# Editing a nanobody against a DUF424 protein

The target was a DUF424 domain-containing protein from Candidatus Micrarchaeota.

Target sequence: MSLYLKVHENKEGRVIAVCDGDLIGKVLTDGNAHMDLDRYRGFYVGKEVEDGEVKKELTTFSSINMVGKHAVGIALEMGLANKQDVMYIKNIPYIQIYKI

Starting nanobody: EVQLQASGGGFVQPGGSLRLSCAASGYDSSNNAVGWFRQAPGKEREFVSAIKGGKSTTTYYADSVKGRFTISRDNSKNTVYLQMNSLRAEDTATYYCAPAWLGWIAIYLNVEDYWGQGTQVTVSS

Co-folded model of the target and the binder:
């Protein structure tokens, strides 16, 4: 199961973007929400990585943006988010954490 | 289709207050995160505040506005508010609201056509 990871750095800090590989190129909608992982794939597609590299990057960040069961599962395992904070679109979990 | 429309901007003196509104359609703000973003002339768009969806009351603020701005939600109107107090000249900007997921994406990918008209806030020194 592949993961994509991209680290964004600017004056706002460090944002870690992670997405399950099988979601890239999809447009997710469920009537009340819309997530275009095709148009905006460039936010997530840096490099294809394994869990360990994602965990390493998640030790320092200003914000995280994660989409998919595998990606979100890593954040939950690490205690960076509670299950109650996980949001869903078409039963696909996603999270956003703003450390500031 | 998803539309989040910011309104309520205006002209105010330093130390004054304004309340912005973000009316959502096609986007359930009670279950999905909404963010406020702003752009001053000649500067990059930046994050201001966000509120999580669901039963959580978790809110986020940029350091530059913490203690002065308050984000809130009225689920009966599918509307998110930004109460801005103790306004300063550096708060002058066009303010936008957006699905929080997309707002960061639009900033980092420099997606200029994502941002709608926004609402202008001008703090005159």
């Amino acid at each position: 199961m592949s993961l994509y990871l991209k680290v964004h750095e600017n004056k706002e800090g460090r944002v870690i973007a992670v997405c399950d590989g099988d979601l890239i190129g999809k447009v997710l909608t469920d009537g009340n929400a819309h997530m275009d992982l095709d148009r905006y794939r460039g936010f997530y597609v840096g490099k294809e990585v394994e869990d360990g590299e994602v965990k390493k990057e998640l030790t320092t960040f200003s914000s995280i943006n994660m989409v998919g069961k595998h990606a979100v599962g890593i954040a939950l395992e690490m205690g960076l988010a509670n299950k109650q904070d996980v949001m869903y679109i078409k039963n696909i979990p996603y999270i956003q954490i703003y450390k500031i | 289709e998803v539309q989040l429309q910011a309104s309520g901007g205006g002209f105010v003196q330093p130390g004054g207050s304004l309340r912005l509104s973000c009316a959502a359609s096609g986007y359930d703000s009670s279950n999905n995160a909404v963010g406020w973003f702003r752009q001053a002339p000649g500067k990059e768009r930046e994050f201001v505040s966000a509120i999580k969806g669901g039963k959580s009351t978790t809110t986020y603020y940029a350091d530059s506005v913490k203690g002065r701005f308050t984000i809130s939600r009225d689920n009966s109107k599918n509307t998110v508010y930004l109460q801005m107090n103790s306004l300063r000249a550096e708060d002058t900007a066009t303010y936008y609201c957006a699905p929080a997921w997309l707002g960061w994406i639009a900033i980092y990918l420099n997606v200029e056509d994502y941002w709608g008209q926004g609402t202008q806030v001008t703090v005159s020194s």

The site combined helical target residues, including R39, Y40 and F43, with strand residues such as V15, M35, N65, Y94 and Y98. Numbering is sequential along each chain and follows no antibody scheme. All structures were predicted and all binding outcomes inferred from them; nothing was measured.

## D28R and A50Y

Binder D28, in CDR1, shared a backbone hydrogen bond with target N32, while A50, in CDR2, rested on target Y98. Relative to the starting design, predicted binding was essentially unchanged. R28 had no steady partner, whereas Y50 kept the Y98 contact and hydrogen-bonded to the backbone of target Q96. Gains and losses may have cancelled, and neither edit was kept.

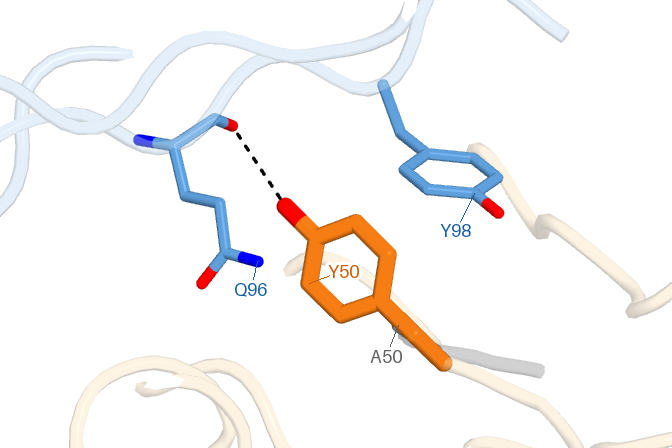
A50Y beside target Q96 and Y98, with the old side chain gray, the new one orange and target residues blue. Each close-up shows one of several predicted models, with close polar atoms joined by dashes; only those that persist from model to model count as bonds in the text.

## I105Y and Y108R

In CDR3, I105 lay against target Y40 and F43, while Y108 touched H8, N10, V15 and F43. It would seem from the model that these edits lowered affinity. The mutant could not be placed reliably, but added bulk and charge may have suited this largely nonpolar patch poorly.

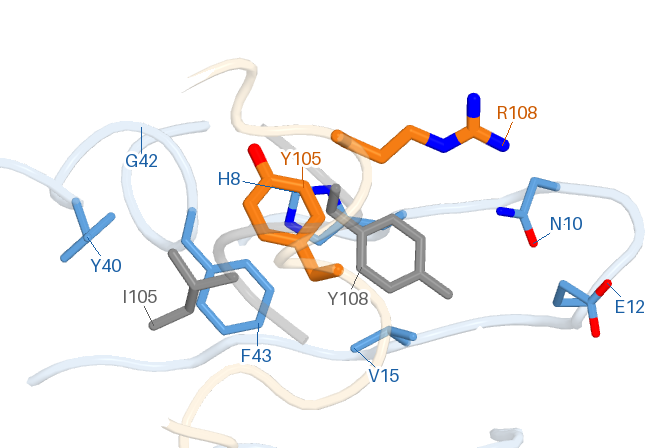
I105Y and Y108R near target H8, N10, V15, Y40 and F43.

## K52M and W101I

K52, in CDR2, formed a salt bridge with target D85. W101, in CDR3, contacted target M35, D36 and Y40 and hydrogen-bonded to Y44 and Q96. Predicted affinity went up, and this mutant became the running best.

M52 only grazed the target, while I101 settled against target M35, N65, Y94 and Q96. A compact hydrophobic side chain may have fitted these strands well enough to outweigh the lost polar bonds, although neither edit was tested alone.

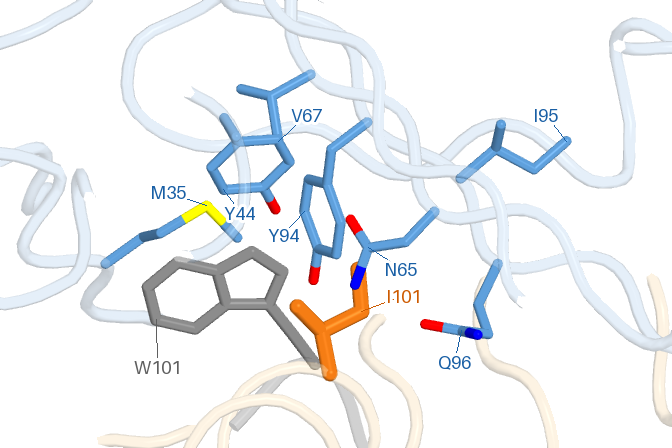
W101I among target M35, Y44, N65, Y94 and Q96.

## A100D and Y114R

In CDR3, A100 had no stable contact and Y114 only brushed target Y40. The model suggested that the pair enhanced recognition, and both edits were carried forward.

D100 hydrogen-bonded to target Y98, and R114 met target H34. Binder I101 also gained a backbone hydrogen bond to target N65, and binder W104 reached target V15 and Q96. A carboxylate is a good acceptor for a tyrosine hydroxyl, and the new contacts together may have seated the loop better.

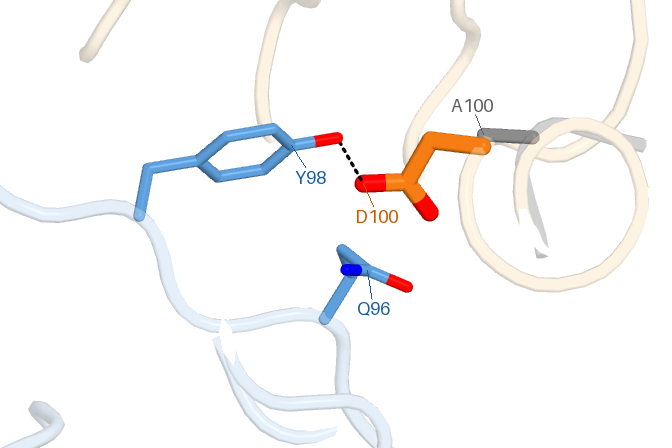
A100D beside target Q96 and Y98.

## L109Y and R114W

In CDR3, L109 covered target Y40, G42 and F43, and R114 touched H34. After these edits, the binder was predicted to bind more loosely. Y109 retained only G42, and although W114 reached target Y40, binder L102 lost it. The larger rings probably disturbed packing along the helix.

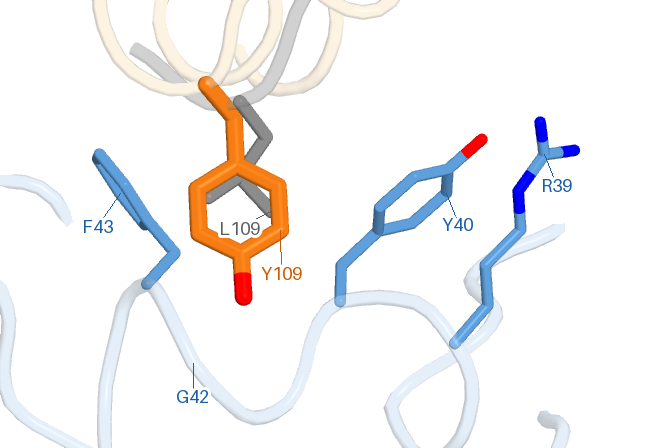
L109Y near target R39, Y40, G42 and F43.

## I101F and R114Y

Binder I101 now sat against target M35, N65, Y94 and I95, and R114 against H34. Relative to the running best, modelled binding remained about level, so neither edit was adopted. F101 added target V67 but lacked the backbone bond to N65, while Y114 gave up H34. Extra nonpolar contact may have offset those losses.

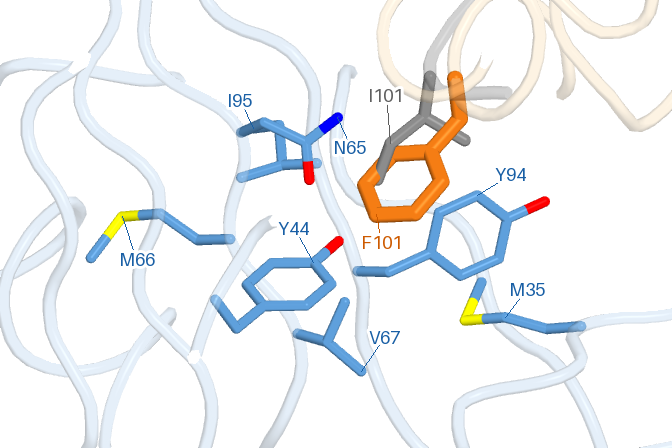
I101F among target M35, N65, V67, Y94 and I95.

## A50F and S56Y

In CDR2, A50 touched target Y98 and S56 hydrogen-bonded to target D85. The edits appeared to leave computed affinity far lower, with no dependable binding geometry. Since tyrosine had been tolerated at position 50 in an earlier background, replacing the small, polar S56 was the likelier cause.

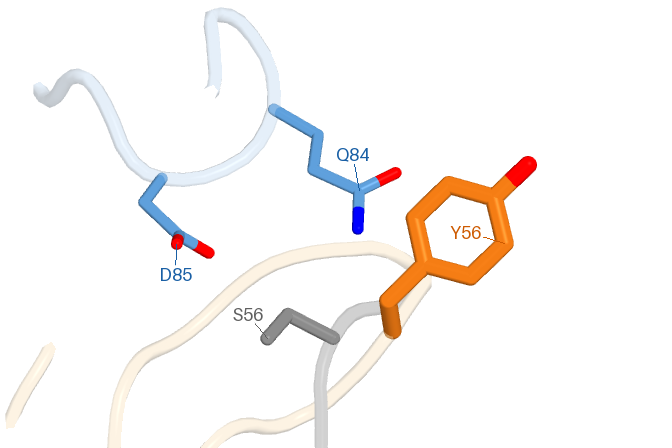
S56Y laid onto the running best's pose, near target Q84 and D85.

## N32Y and R114Y

Binder N32, in CDR1, contacted target M87, and R114 contacted target H34. Predicted affinity stayed about the same, and the running best stood. Y32 hydrogen-bonded to target D30 and lay against target A33 and Y94, while Y114 merely skimmed Y40. Losses in CDR3, including the backbone bond from I101 to target N65, may have balanced the CDR1 gains.

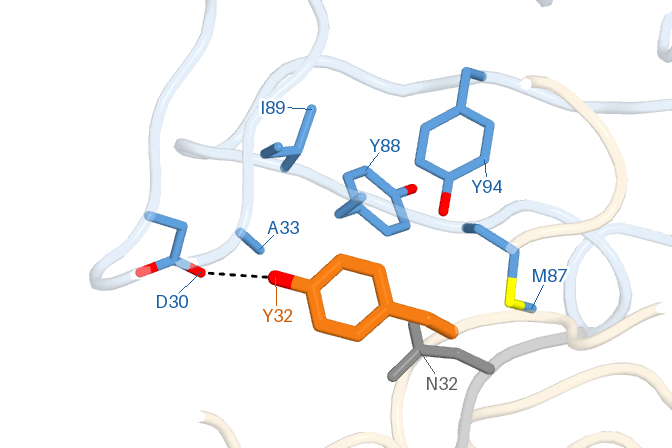
Binder N32Y near target D30, A33, M87 and Y94.

## G26H and W104L

G26, in CDR1, scarcely reached target N32. Binder W104 spanned target E12, V15, Q96 and Y98 and hydrogen-bonded to Y98. The model suggested that these edits greatly hindered recognition.

H26 remained peripheral, but L104 touched only Q96 and Y98, and binder I101 lost its backbone bond. Leucine has neither the breadth of an indole ring nor its hydrogen-bond donor, which plausibly explained much of the decline.

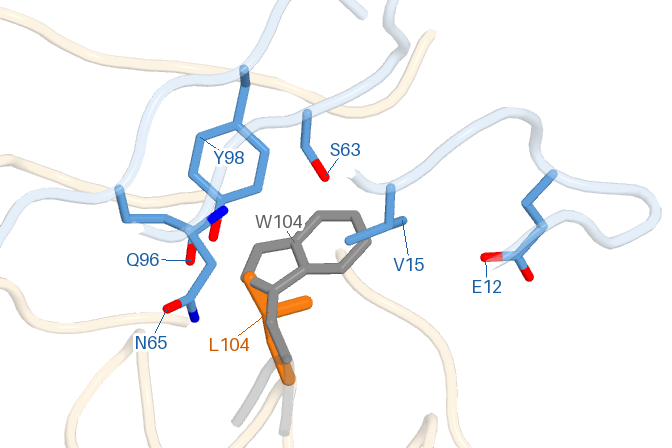
W104L among target E12, V15, Q96 and Y98.

## I101L and D113L

Binder I101 contacted target M35, N65, Y94 and I95, while D113, also in CDR3, lightly touched R39 and Y40. With both replaced, the binder was expected to bind more loosely. L101 gained target F43 but lost Y94, I95 and the backbone bond to N65, and L113 found no lasting partner. Isoleucine and phenylalanine had both reached Y94 and I95, so shape may have mattered beyond hydrophobicity.

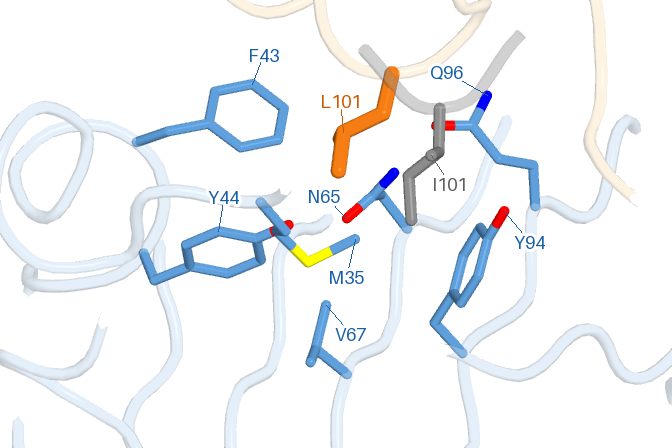
I101L near target M35, F43, N65 and Y94.

## I105L and L109W

Binder I105 and L109 shared target Y40 and F43, with I105 also reaching Y44 and L109 reaching G42. Against the running best, predicted binding deteriorated sharply. No trustworthy pose emerged to explain why, although an unfavorable ring at position 109 would be consistent with the L109Y mutant.

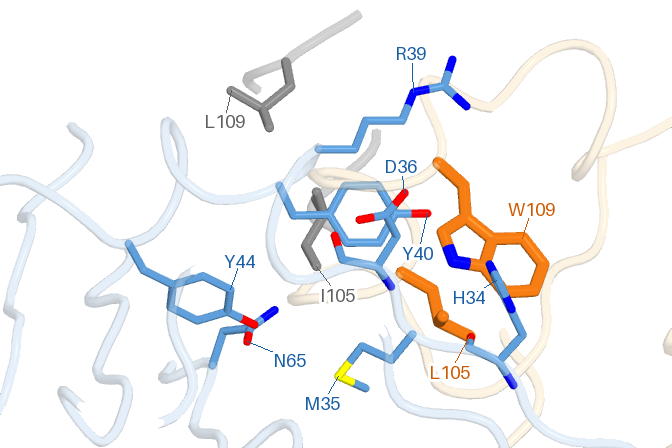
I105L and L109W laid onto the running best's pose, near target R39, Y40 and Y44.

## I101S and I105N

Binder I101 faced the target strands around M35 and Y94, and I105 faced target Y40, F43 and Y44. It would seem that these edits left predicted affinity much lower. The complex was too uncertain to interpret, but small polar side chains would presumably cover these hydrophobic surfaces poorly and be costly to desolvate.

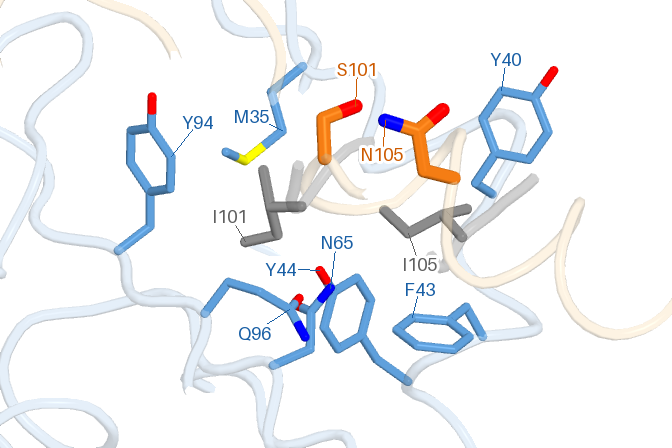
I101S and I105N among target M35, Y40, F43, Y44 and Y94.

## W104I and I105L

Binder W104 bridged target V15 and Y98, while I105 touched the aromatic residues of the helix. Predicted affinity fell steeply, and the contacts could not be assigned with confidence. Both mutants lacking W104 had now fared badly, but so had both carrying I105L, so either edit could have been responsible.

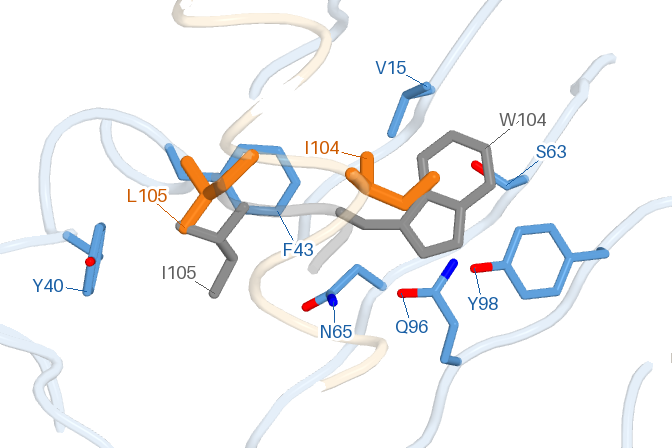
W104I and I105L near target V15, Y40, F43 and Y98.

## I107L and Y108P

In CDR3, I107 only grazed target N10, whereas Y108 hydrogen-bonded to it and lay across H8, V15 and F43. The model suggested severely impaired recognition and gave no reliable pose. Proline removes the aromatic ring and restricts the backbone, probably a greater disturbance than the conservative edit beside it.

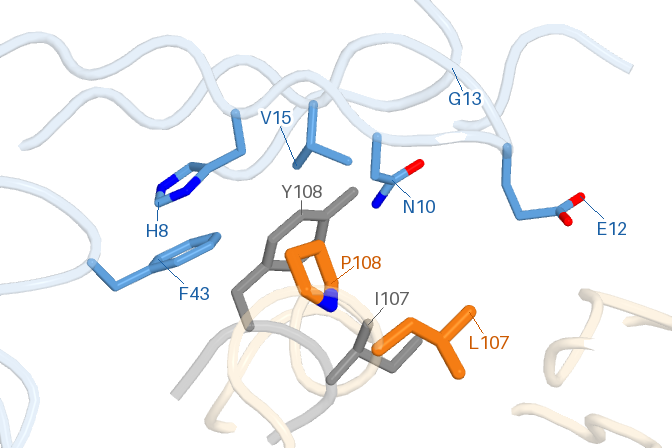
I107L and Y108P near target H8, N10, V15 and F43.

## A33S and Y108F

Binder A33, in CDR1, made marginal contact with target M87, and Y108 held its hydrogen bond to target N10. After these edits, the binder was predicted to bind tighter, and it became the running best.

S33 rested against M87, and F108 kept target H8, N10, V15 and F43 without the hydrogen bond. Binder W104 lost contact with target E12. The ring at 108 apparently mattered more than its hydroxyl, though the gain could have come from either edit.

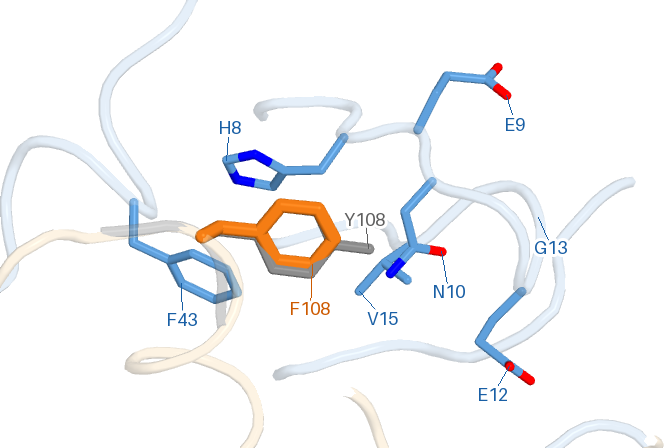
Y108F among target H8, N10, V15 and F43.

## M52K and L102F

Binder M52 by now lay against target D85, and L102, in CDR3, against target Y40. Relative to the running best, computed binding worsened greatly, leaving no credible pose. Lysine at 52 had been compatible with the starting interface, so crowding by F102 was a reasonable suspect, but the reversion may also have contributed.

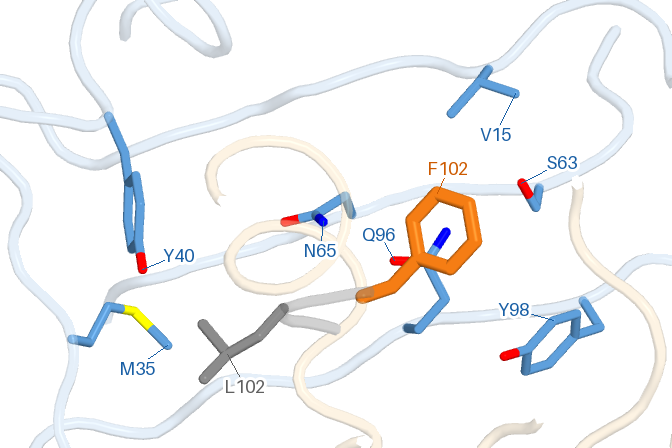
L102F laid onto the running best's pose, near target M35, Y40, N65 and Q96.

## What the target wants from a binder

The best design overall carried A33S, K52M, A100D, W101I, Y108F and Y114R. It was predicted to bind far better than the start, with a confidently modelled interface.

Final sequence: EVQLQASGGGFVQPGGSLRLSCAASGYDSSNNSVGWFRQAPGKEREFVSAIMGGKSTTTYYADSVKGRFTISRDNSKNTVYLQMNSLRAEDTATYYCAPDILGWIAIFLNVEDRWGQGTQVTVSS

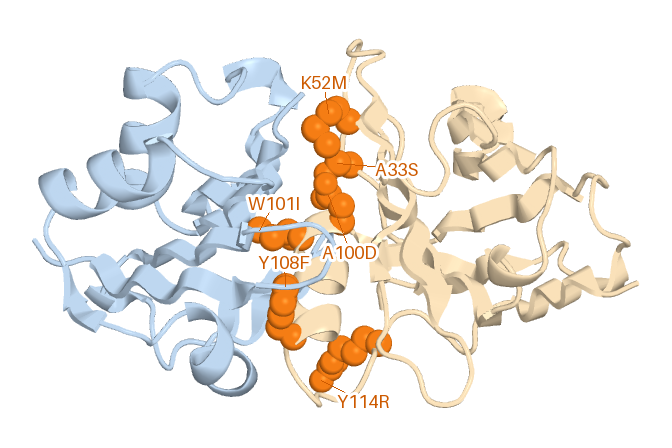
The whole final complex, with the target pale blue, the binder pale orange and side chains that differ from the start as orange spheres.

The predictions favored an interface carried by a closely fitted, hydrophobic CDR3. Against the target strands, they preferred isoleucine at binder position 101, with phenylalanine tolerated, and tryptophan at 104. Against target Y40 and F43, they favored the aliphatic set L102, I105 and L109, with an aromatic ring at 108 extending toward target H8 and V15.

Around this core, the favored design offered D100 to target Y98, S33 to target M87 and M52 to target D85, while position 114 accepted arginine or tyrosine. Because edits came in pairs, each preference remained an inference. On that basis, the predictions argued against shrinking W104, introducing polar residues at 101 and 105 or even leucine there, placing arginine or proline at 108, and adding bulky rings at 56, 102 or 109.